Side-chain replacements in a minibinder against a GCN5 family acetyltransferase

The target is a GCN5 family acetyltransferase from Armatimonadota.

Target sequence: MSDAVVQKRKFSRLPIEAHSVIISTSRLTIRPWTFDDLEAFFAVYGDPKVMEPLLATAIGSLEEARERMAKNFQTAESYPPGLGFWAIERTEDARVVGSLILKPLPQDTRVEVGWHLGSAYWGNGYATEAGGAALRYGFETRGLGEIFAIVRAENEKSLAVCDRIGLKFLELTDRYHDLTLRLYGLTRDEWNISCSQSP

Starting binder sequence: SEEKKREMLAEAKKLLAMVKAIHRDFAEGKLTNEETEAKLKDFVAKKKAFFKEFGKVEGAEKLLNEMSFVYMATRNML

Predicted starting complex, target first:
């Protein structure tokens, strides 16, 4: 799904709110992508292993990656304040391991959470850690009432992450990307109940 | 109902056959890019009507997943 990167948006005449959204976890710093991250961006989105589950073609060159980053930066200007498409940085060594997504679903006001990790970083729980942090941020800091995910049934890794962070299967949908996708969701009330019952 | 479920599965099979035929015809050179795009757009419209008509389509998930794969394989060739 390369949906988030295709939209065109105007630049604001004034600077958008001082500085980007930052979310921290025990191992991760979530922050805006910058052009200093070009090689890491290409390592993620140029990898067929990362892109195949999304039914998308891997980026073929650093030049294409730079162009895609520029488009992503423009698109990010259109998101509501506090939502975004962010880099996941491993705090201990500042390596960028992937992306975290918290943005409106296409043609919809409902907000989706999503993640992409470079294949070298799979198996470390980073998507679960980042996704869980996005839920807390969305419910507690942004006051969102409900958060969703759209995932192909064959993307087993992402379905497992949805389960681990507490999203619940709602239905099959054809509303997004001309594909049949599983729609997962979690309401703020459900999230609050889950948090109050944790040891 | 049993009859509605049979109708739903039969229609899903027709949709899968449709998108497979589009893919095959394009791969064999029988369709231009423009003709293929138009046929894929029609396929998408019919799939949306399928979801609207049947509502509960989870029984067809395997067929619907295969449709998504064939659809995107075709799109990626354009």
């Amino acid at each position: 799904m390369s949906d988030a990167v295709v939209q065109k948006r105007k630049f604001s005449r004034l600077p958008i709110e001082a500085h980007s959204v930052i979310i921290s976890t025990s191992r991760l710093t979530i922050r805006p992508w910058t052009f200093d991250d070009l090689e890491a961006f290409f390592a993620v989105y140029g990898d067929p292993k990362v892109m195949e589950p999304l039914l998308a073609t891997a980026i073929g060159s650093l030049e294409e990656a730079r162009e895609r980053m520029a488009k992503n930066f423009q698109t990010a200007e259109s998101y509501p304040p506090g939502l975004g498409f962010w880099a996941i940085e491993r705090t201990e060594d500042a390596r960028v391991v992937g992306s975290l997504i918290l943005k409106p679903l296409p043609q919809d006001t409902r907000v989706e959470v999503g993640w992409h990790l470079g294949s070298a970083y799979w198996g470390n729980g980073y998507a679960t850690e980042a996704g869980g942090a996005a839920l807390r941020y969305g419910f507690e800091t942004r006051g969102l009432g409900e958060i969703f995910a759209i995932v192909r049934a064959e993307n087993e890794k992402s379905l497992a992450v949805c389960d681990r962070i507490g999203l619940k299967f709602l239905e099959l949908t054809d509303r997004y990307h001309d594909l049949t996708l599983r729609l997962y969701g979690l309401t703020r009330d459900e999230w609050n109940i889950s948090c109050s019952q944790s040891p | 109902s049993e009859e509605k479920k049979r109708e739903m599965l039969a229609e899903a099979k027709k949709l899968l056959a449709m998108v497979k035929a589009i893919h095959r015809d394009f791969a064999e050179g029988k369709l231009t890019n423009e003709e293929t795009e138009a046929k894929l757009k029609d396929f998408v419209a019919k799939k949306k009507a399928f979801f609207k008509e049947f509502g509960k389509v989870e029984g067809a998930e395997k067929l619907l997943n295969e449709m998504s794969f064939v659809y995107m394989a075709t799109r990626n060739m354009l």

All structures here are computed rather than measured, and every effect on binding is a prediction drawn from them.

1. The mutant S68L/N76Q is far less likely to bind, by the model, than the starting design, which remains the running best. Binder Ser68, on helix 3, hydrogen-bonds to the backbone of target Thr180, whereas Asn76 only grazes target Leu55 and Thr57. The mutant cannot be placed reliably. Leucine's inability to form that bond is a plausible cause, although the two replacements are not separated.

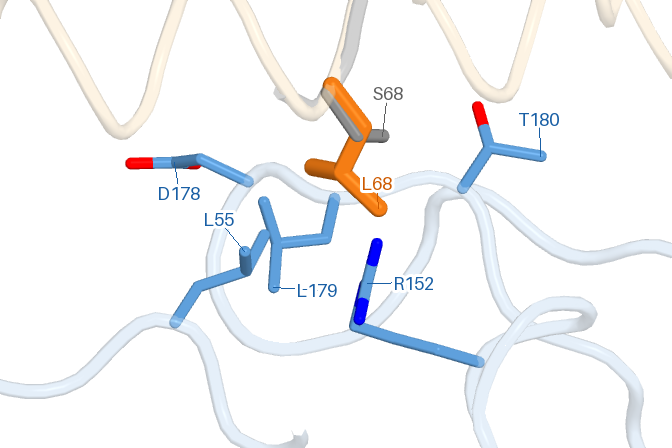
S68L overlaid on the earlier pose, with the old side chain gray, the new one orange, and target residues, including Leu179 and Thr180, blue. Each close-up shows one of several predicted models, with close polar atoms joined by dashes; the description keeps to bonds found in a majority of the models.

2. F51I with S68H gives a large predicted loss. Binder Phe51, on helix 2, lies against target Leu172, Thr173 and Asp174, but the mutant has no dependable binding orientation. Isoleucine may cover that stretch less well than an aromatic ring, and histidine may fit poorly beside target Thr180.

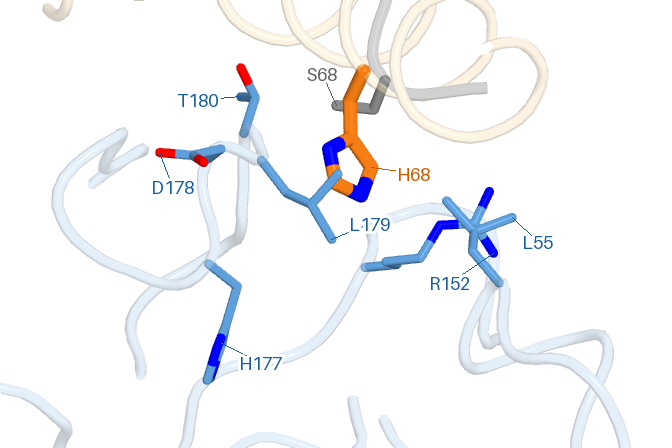
S68H overlaid on the earlier pose near target Asp178, Leu179 and Thr180.

3. V57I with Y71R underperforms badly in silico. Binder loop position 57 makes no lasting target contact with either side chain. Binder Tyr71 both rests against target Asp178 and hydrogen-bonds to it, while arginine, despite its complementary charge, hardly reaches it. The binder also loses the Ser68 bond to target Thr180 and the Met72 contact with target Leu179, suggesting that the tyrosine helps seat helix 3.

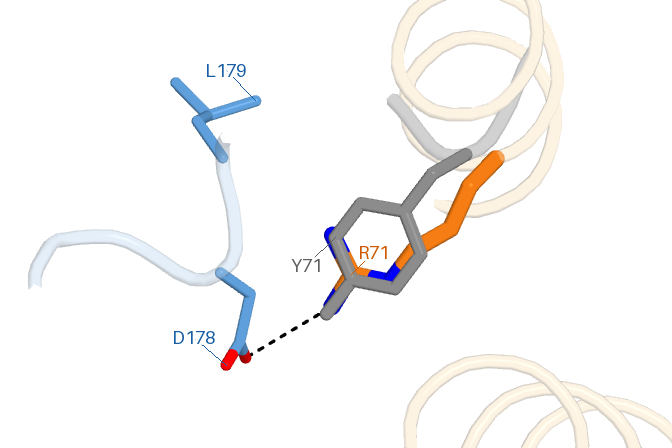
Y71R beside target Asp178 and Leu179.

4. Y71H alone is predicted to bind much more weakly. The model finds no convincing arrangement for this complex. Histidine is aromatic and can form hydrogen bonds, so the result suggests that target Asp178 calls for the longer reach of tyrosine's ring and hydroxyl.

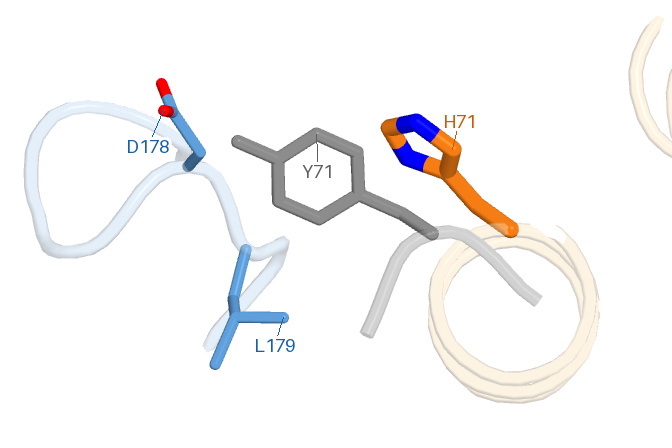
Y71H beside target Asp178 and Leu179.

5. A large predicted loss also follows S68T. Threonine retains the hydroxyl with which serine engages the backbone of target Thr180, yet the binder's placement becomes uncertain. Branching so close to the binder's main chain may crowd this site.

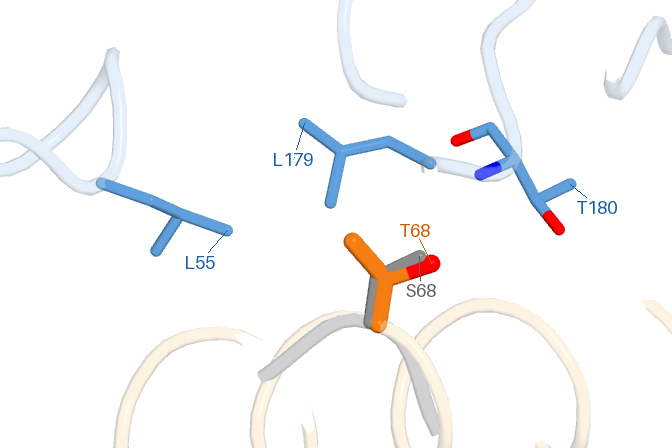
S68T overlaid on the earlier pose near target Leu55, Leu179 and Thr180.

6. N65E with N76V is much less likely to bind, by the model. Binder Asn65 only brushes the target, whereas Glu65 lies against target Ala153 and Leu172 and forms a salt bridge with Arg182. Binder Val76 has no persistent contact. Although binder Leu64, Phe69 and Tyr71 gain packing, Glu61 loses its own bridge to target Arg182, and Tyr71 its hydrogen bond to target Asp178. The new interactions appear to displace more useful ones.

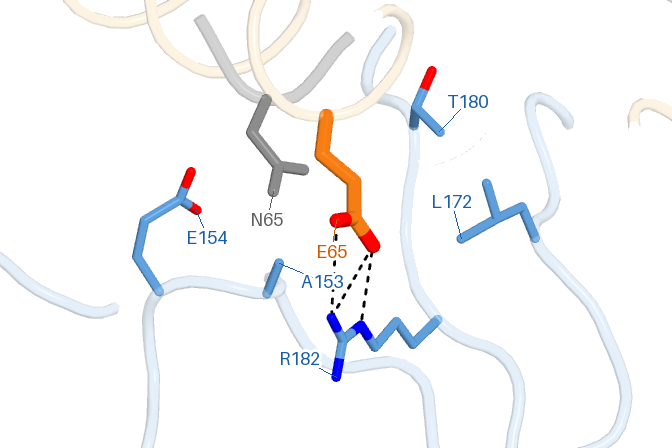
N65E among target Ala153, Leu172 and Arg182.

7. L64Q underperforms by a wide margin in silico. Binder Leu64 nestles against target Thr180, and with glutamine no trustworthy pose emerges. A polar amide is probably a poor substitute for a hydrocarbon in this close contact.

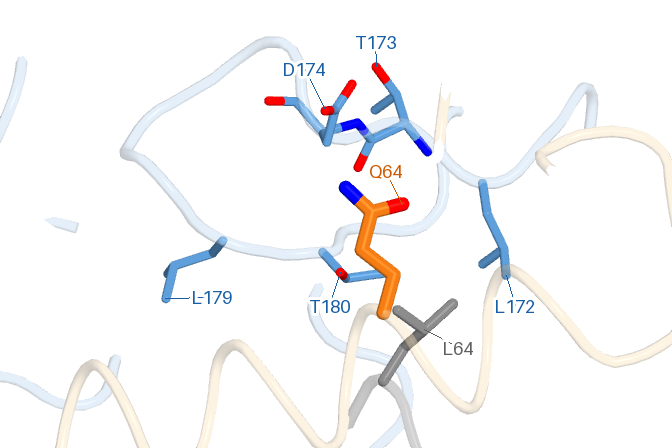
L64Q overlaid on the earlier pose near target Leu172 and Thr180.

8. V44I is predicted to bind more tightly and becomes the running best. Both side chains pack from helix 2 against target Asp178, so no new partner explains the gain. Isoleucine's extra carbon may fill the space better, or its greater helix propensity may steady the binder.

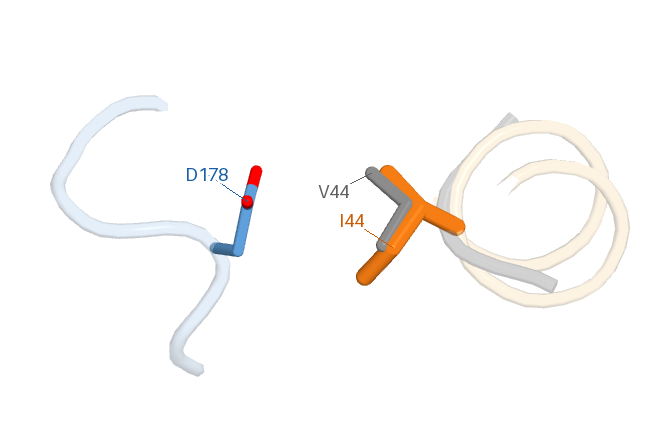
V44I beside target Asp178.

9. Adding G55H brings a predicted gain, and it is carried forward with V44I. Binder Gly55, in a loop, has no regular target partner, while histidine reaches target Leu172, which binder Val57 and Glu58 cease to touch. Binder Lys47 also gains a hydrogen bond to target Thr180. The ring may give the leucine better cover than the neighboring residues did.

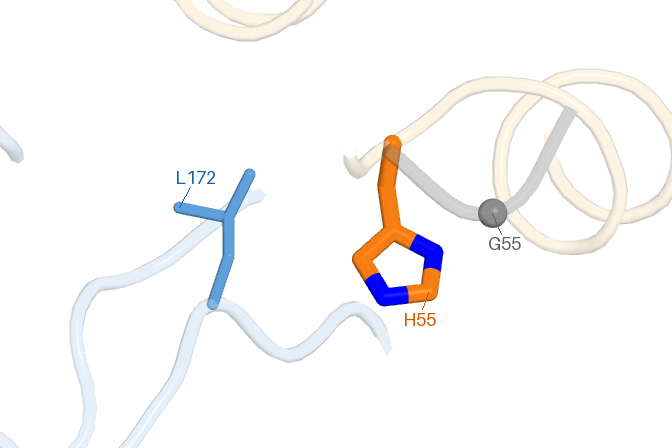
G55H beside target Leu172, with the old binder overlaid on the new pose.

10. I44E is predicted to bind far more weakly than the running best. Isoleucine sits against target Asp178, and the glutamate mutant cannot be positioned with confidence. Repulsion between the two carboxylates is a likely reason, together with the loss of nonpolar packing.

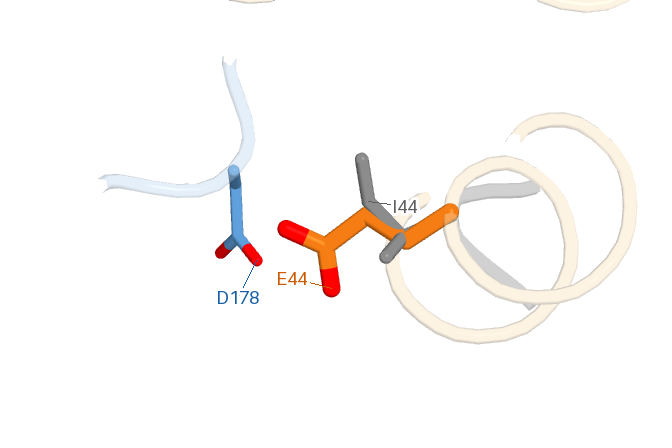
I44E overlaid on the earlier pose beside target Asp178.

11. N65S underperforms in silico and is not kept. Where asparagine skims target Ala153, Glu154 and Thr180, serine hydrogen-bonds to Glu154, and binder Arg75 gains a salt bridge with target Asp178. These apparently favorable contacts do not explain the loss.

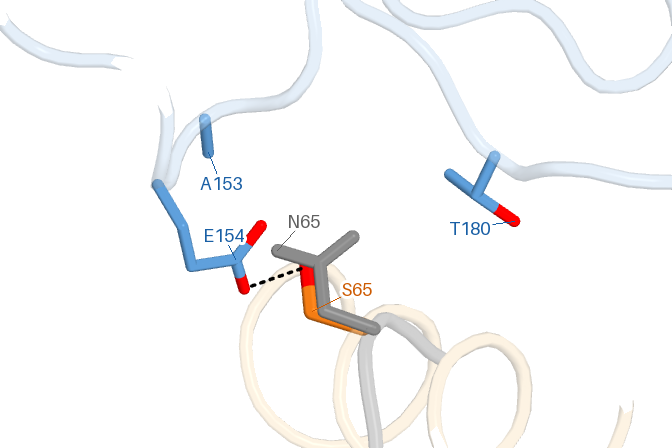
N65S near target Ala153, Glu154 and Thr180.

12. Combining K48N and L64S produces a large predicted loss. Binder Lys48 hydrogen-bonds to the backbone of target Asp174 and Leu64 presses against target Thr180; with both shortened, the complex has no reliable geometry. The result agrees with L64Q in disfavoring a polar residue at 64, leaving the contribution of K48N unknown.

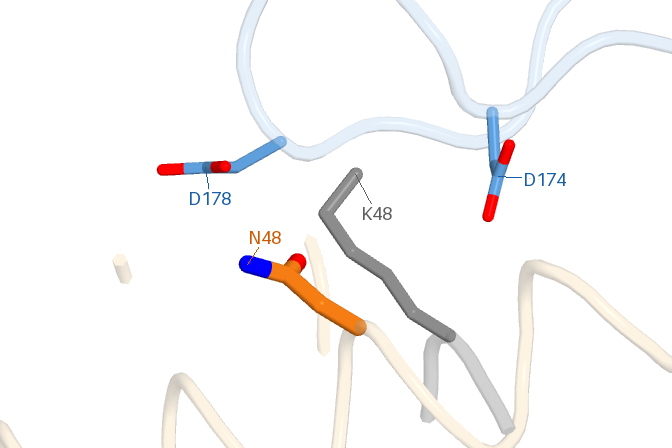
K48N overlaid on the earlier pose near target Asp174 and Asp178.

13. S68D with F69K outperforms the running best in silico, and both replacements are carried forward. Binder Asp68 preserves the backbone hydrogen bond to target Thr180 and adds packing against Leu179. Binder Lys69 exchanges phenylalanine's contact with target Leu55 for a salt bridge to Glu154. Meanwhile, binder Lys47 shifts its hydrogen bond from target Thr180 to the backbone of Asp178. Aspartate may fit because it is a compact acceptor without threonine's early branch, and lysine complements an acidic neighbor, but neither can be credited alone.

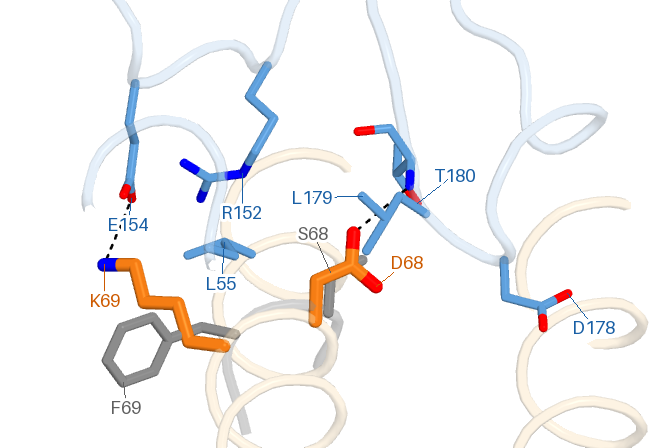
S68D and F69K among target Leu55, Glu154, Leu179 and Thr180.

14. L9E with M18W leaves predicted binding essentially unchanged, and the running best stands. Both positions belong to binder helix 1 and have no sustained target contact before or after, which probably explains why such substantial chemical changes matter so little.

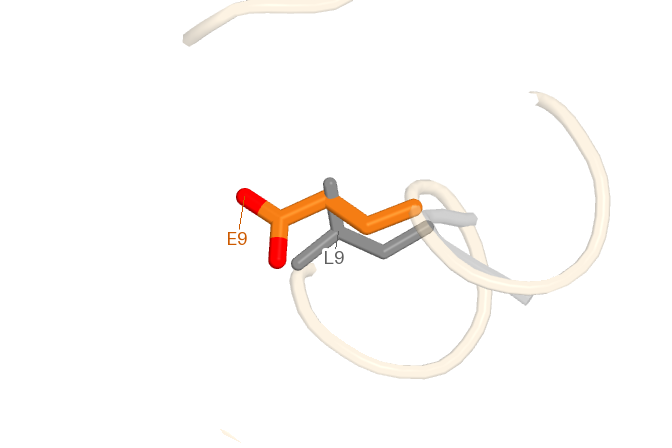
L9E, with no target residue close enough to be drawn.

15. N65S, now alongside binder Asp68 and Lys69, is about as likely to bind as the running best, by the model, and is not retained. Serine turns asparagine's faint contacts into hydrogen bonds with target Arg152 and Glu154. Binder Lys69, however, comes near the similarly charged Arg152, possibly offsetting them. The contrast with mutant 11 suggests that this replacement's effect depends on its neighbors.

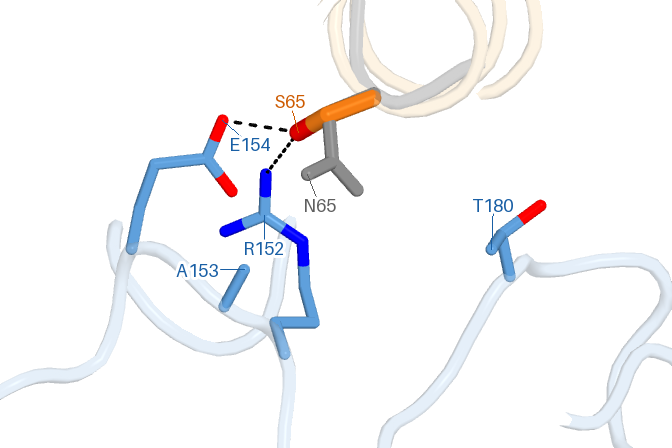
N65S near target Arg152 and Glu154.

16. N65L with K69R performs on a par with the running best in silico and does not replace it. Binder Leu65 settles against target Glu154, while Arg69 keeps the salt bridge to that residue but approaches the positive target Arg152. Binder Asp68 gains a bridge to Arg152, whereas Phe51 loses contact with target Thr180, and Glu61 with target Ala153. These changes may roughly cancel.

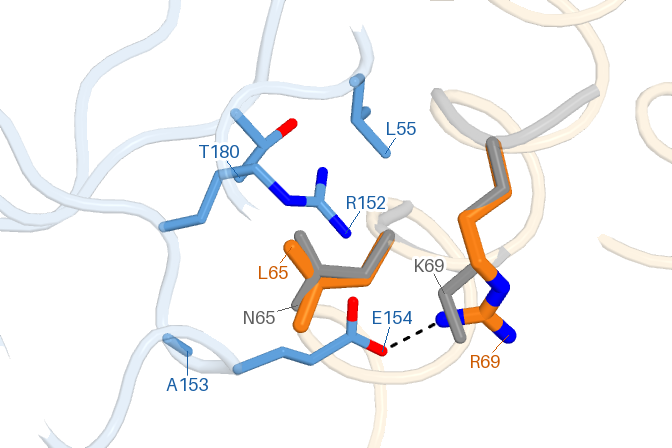
K69R and N65L near target Arg152, Ala153 and Glu154.

17. K69R alone yields no appreciable predicted change, so lysine stays. Arginine likewise bridges to target Glu154, though close to the like charge of Arg152, and binder Asn65 gains packing against Glu154. Either basic side chain appears adequate here.

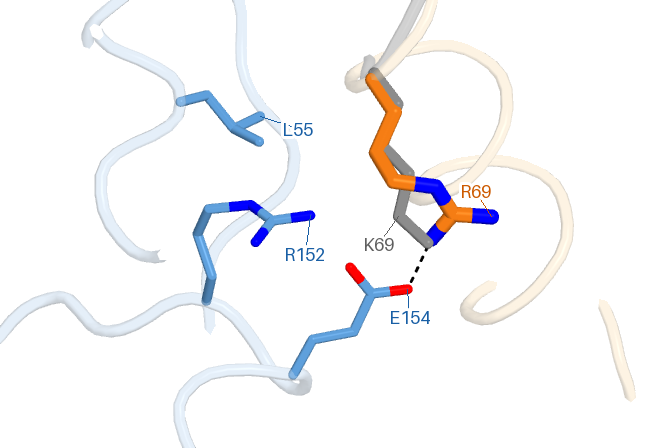
K69R near target Leu55, Arg152 and Glu154.

The best design overall is mutant 13, which carries V44I, G55H, S68D and F69K. It is predicted to bind far more tightly than the starting design, with a confidently modeled interface.

Final binder sequence: SEEKKREMLAEAKKLLAMVKAIHRDFAEGKLTNEETEAKLKDFIAKKKAFFKEFHKVEGAEKLLNEMDKVYMATRNML

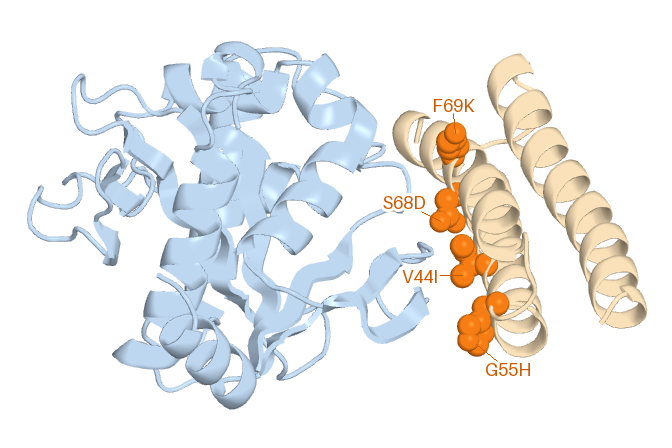
The whole final complex, with the target pale blue, the binder pale orange, and side chains that differ from the start as orange spheres.

The predictions favor a binder that covers the target from Leu172 to Arg182 with close packing and hydrogen bonds to the backbone. On helix 2, they favor nonpolar Ile44 against target Asp178, and in the following loop, histidine over glycine at 55, against target Leu172. The best design also has Lys47 and Lys48 bonded to the backbone of target Asp178 and Asp174, respectively, and Phe51 spread over target Leu172 to Asp174, although no mutant isolates their roles.

On helix 3, the preferred pattern is hydrophobic Leu64 and a compact hydrogen-bonding residue at 68, both facing target Thr180, with Tyr71 on target Asp178. Binder Asp68 does well when paired with lysine or arginine at 69, opposite target Glu154. Binder Glu61 supplies the salt bridge to target Arg182, and Met72 covers target Leu55 and Leu179.

The model disfavors glutamate at binder position 44, polar residues at 64, threonine at 68 and histidine at 71. Leucine or histidine at 68 and arginine at 71 also fare poorly, though only paired replacements test them. Extra contacts from position 65 bring no predicted gain in any mutant tried, so a new interaction is best judged by what happens to the rest of the interface.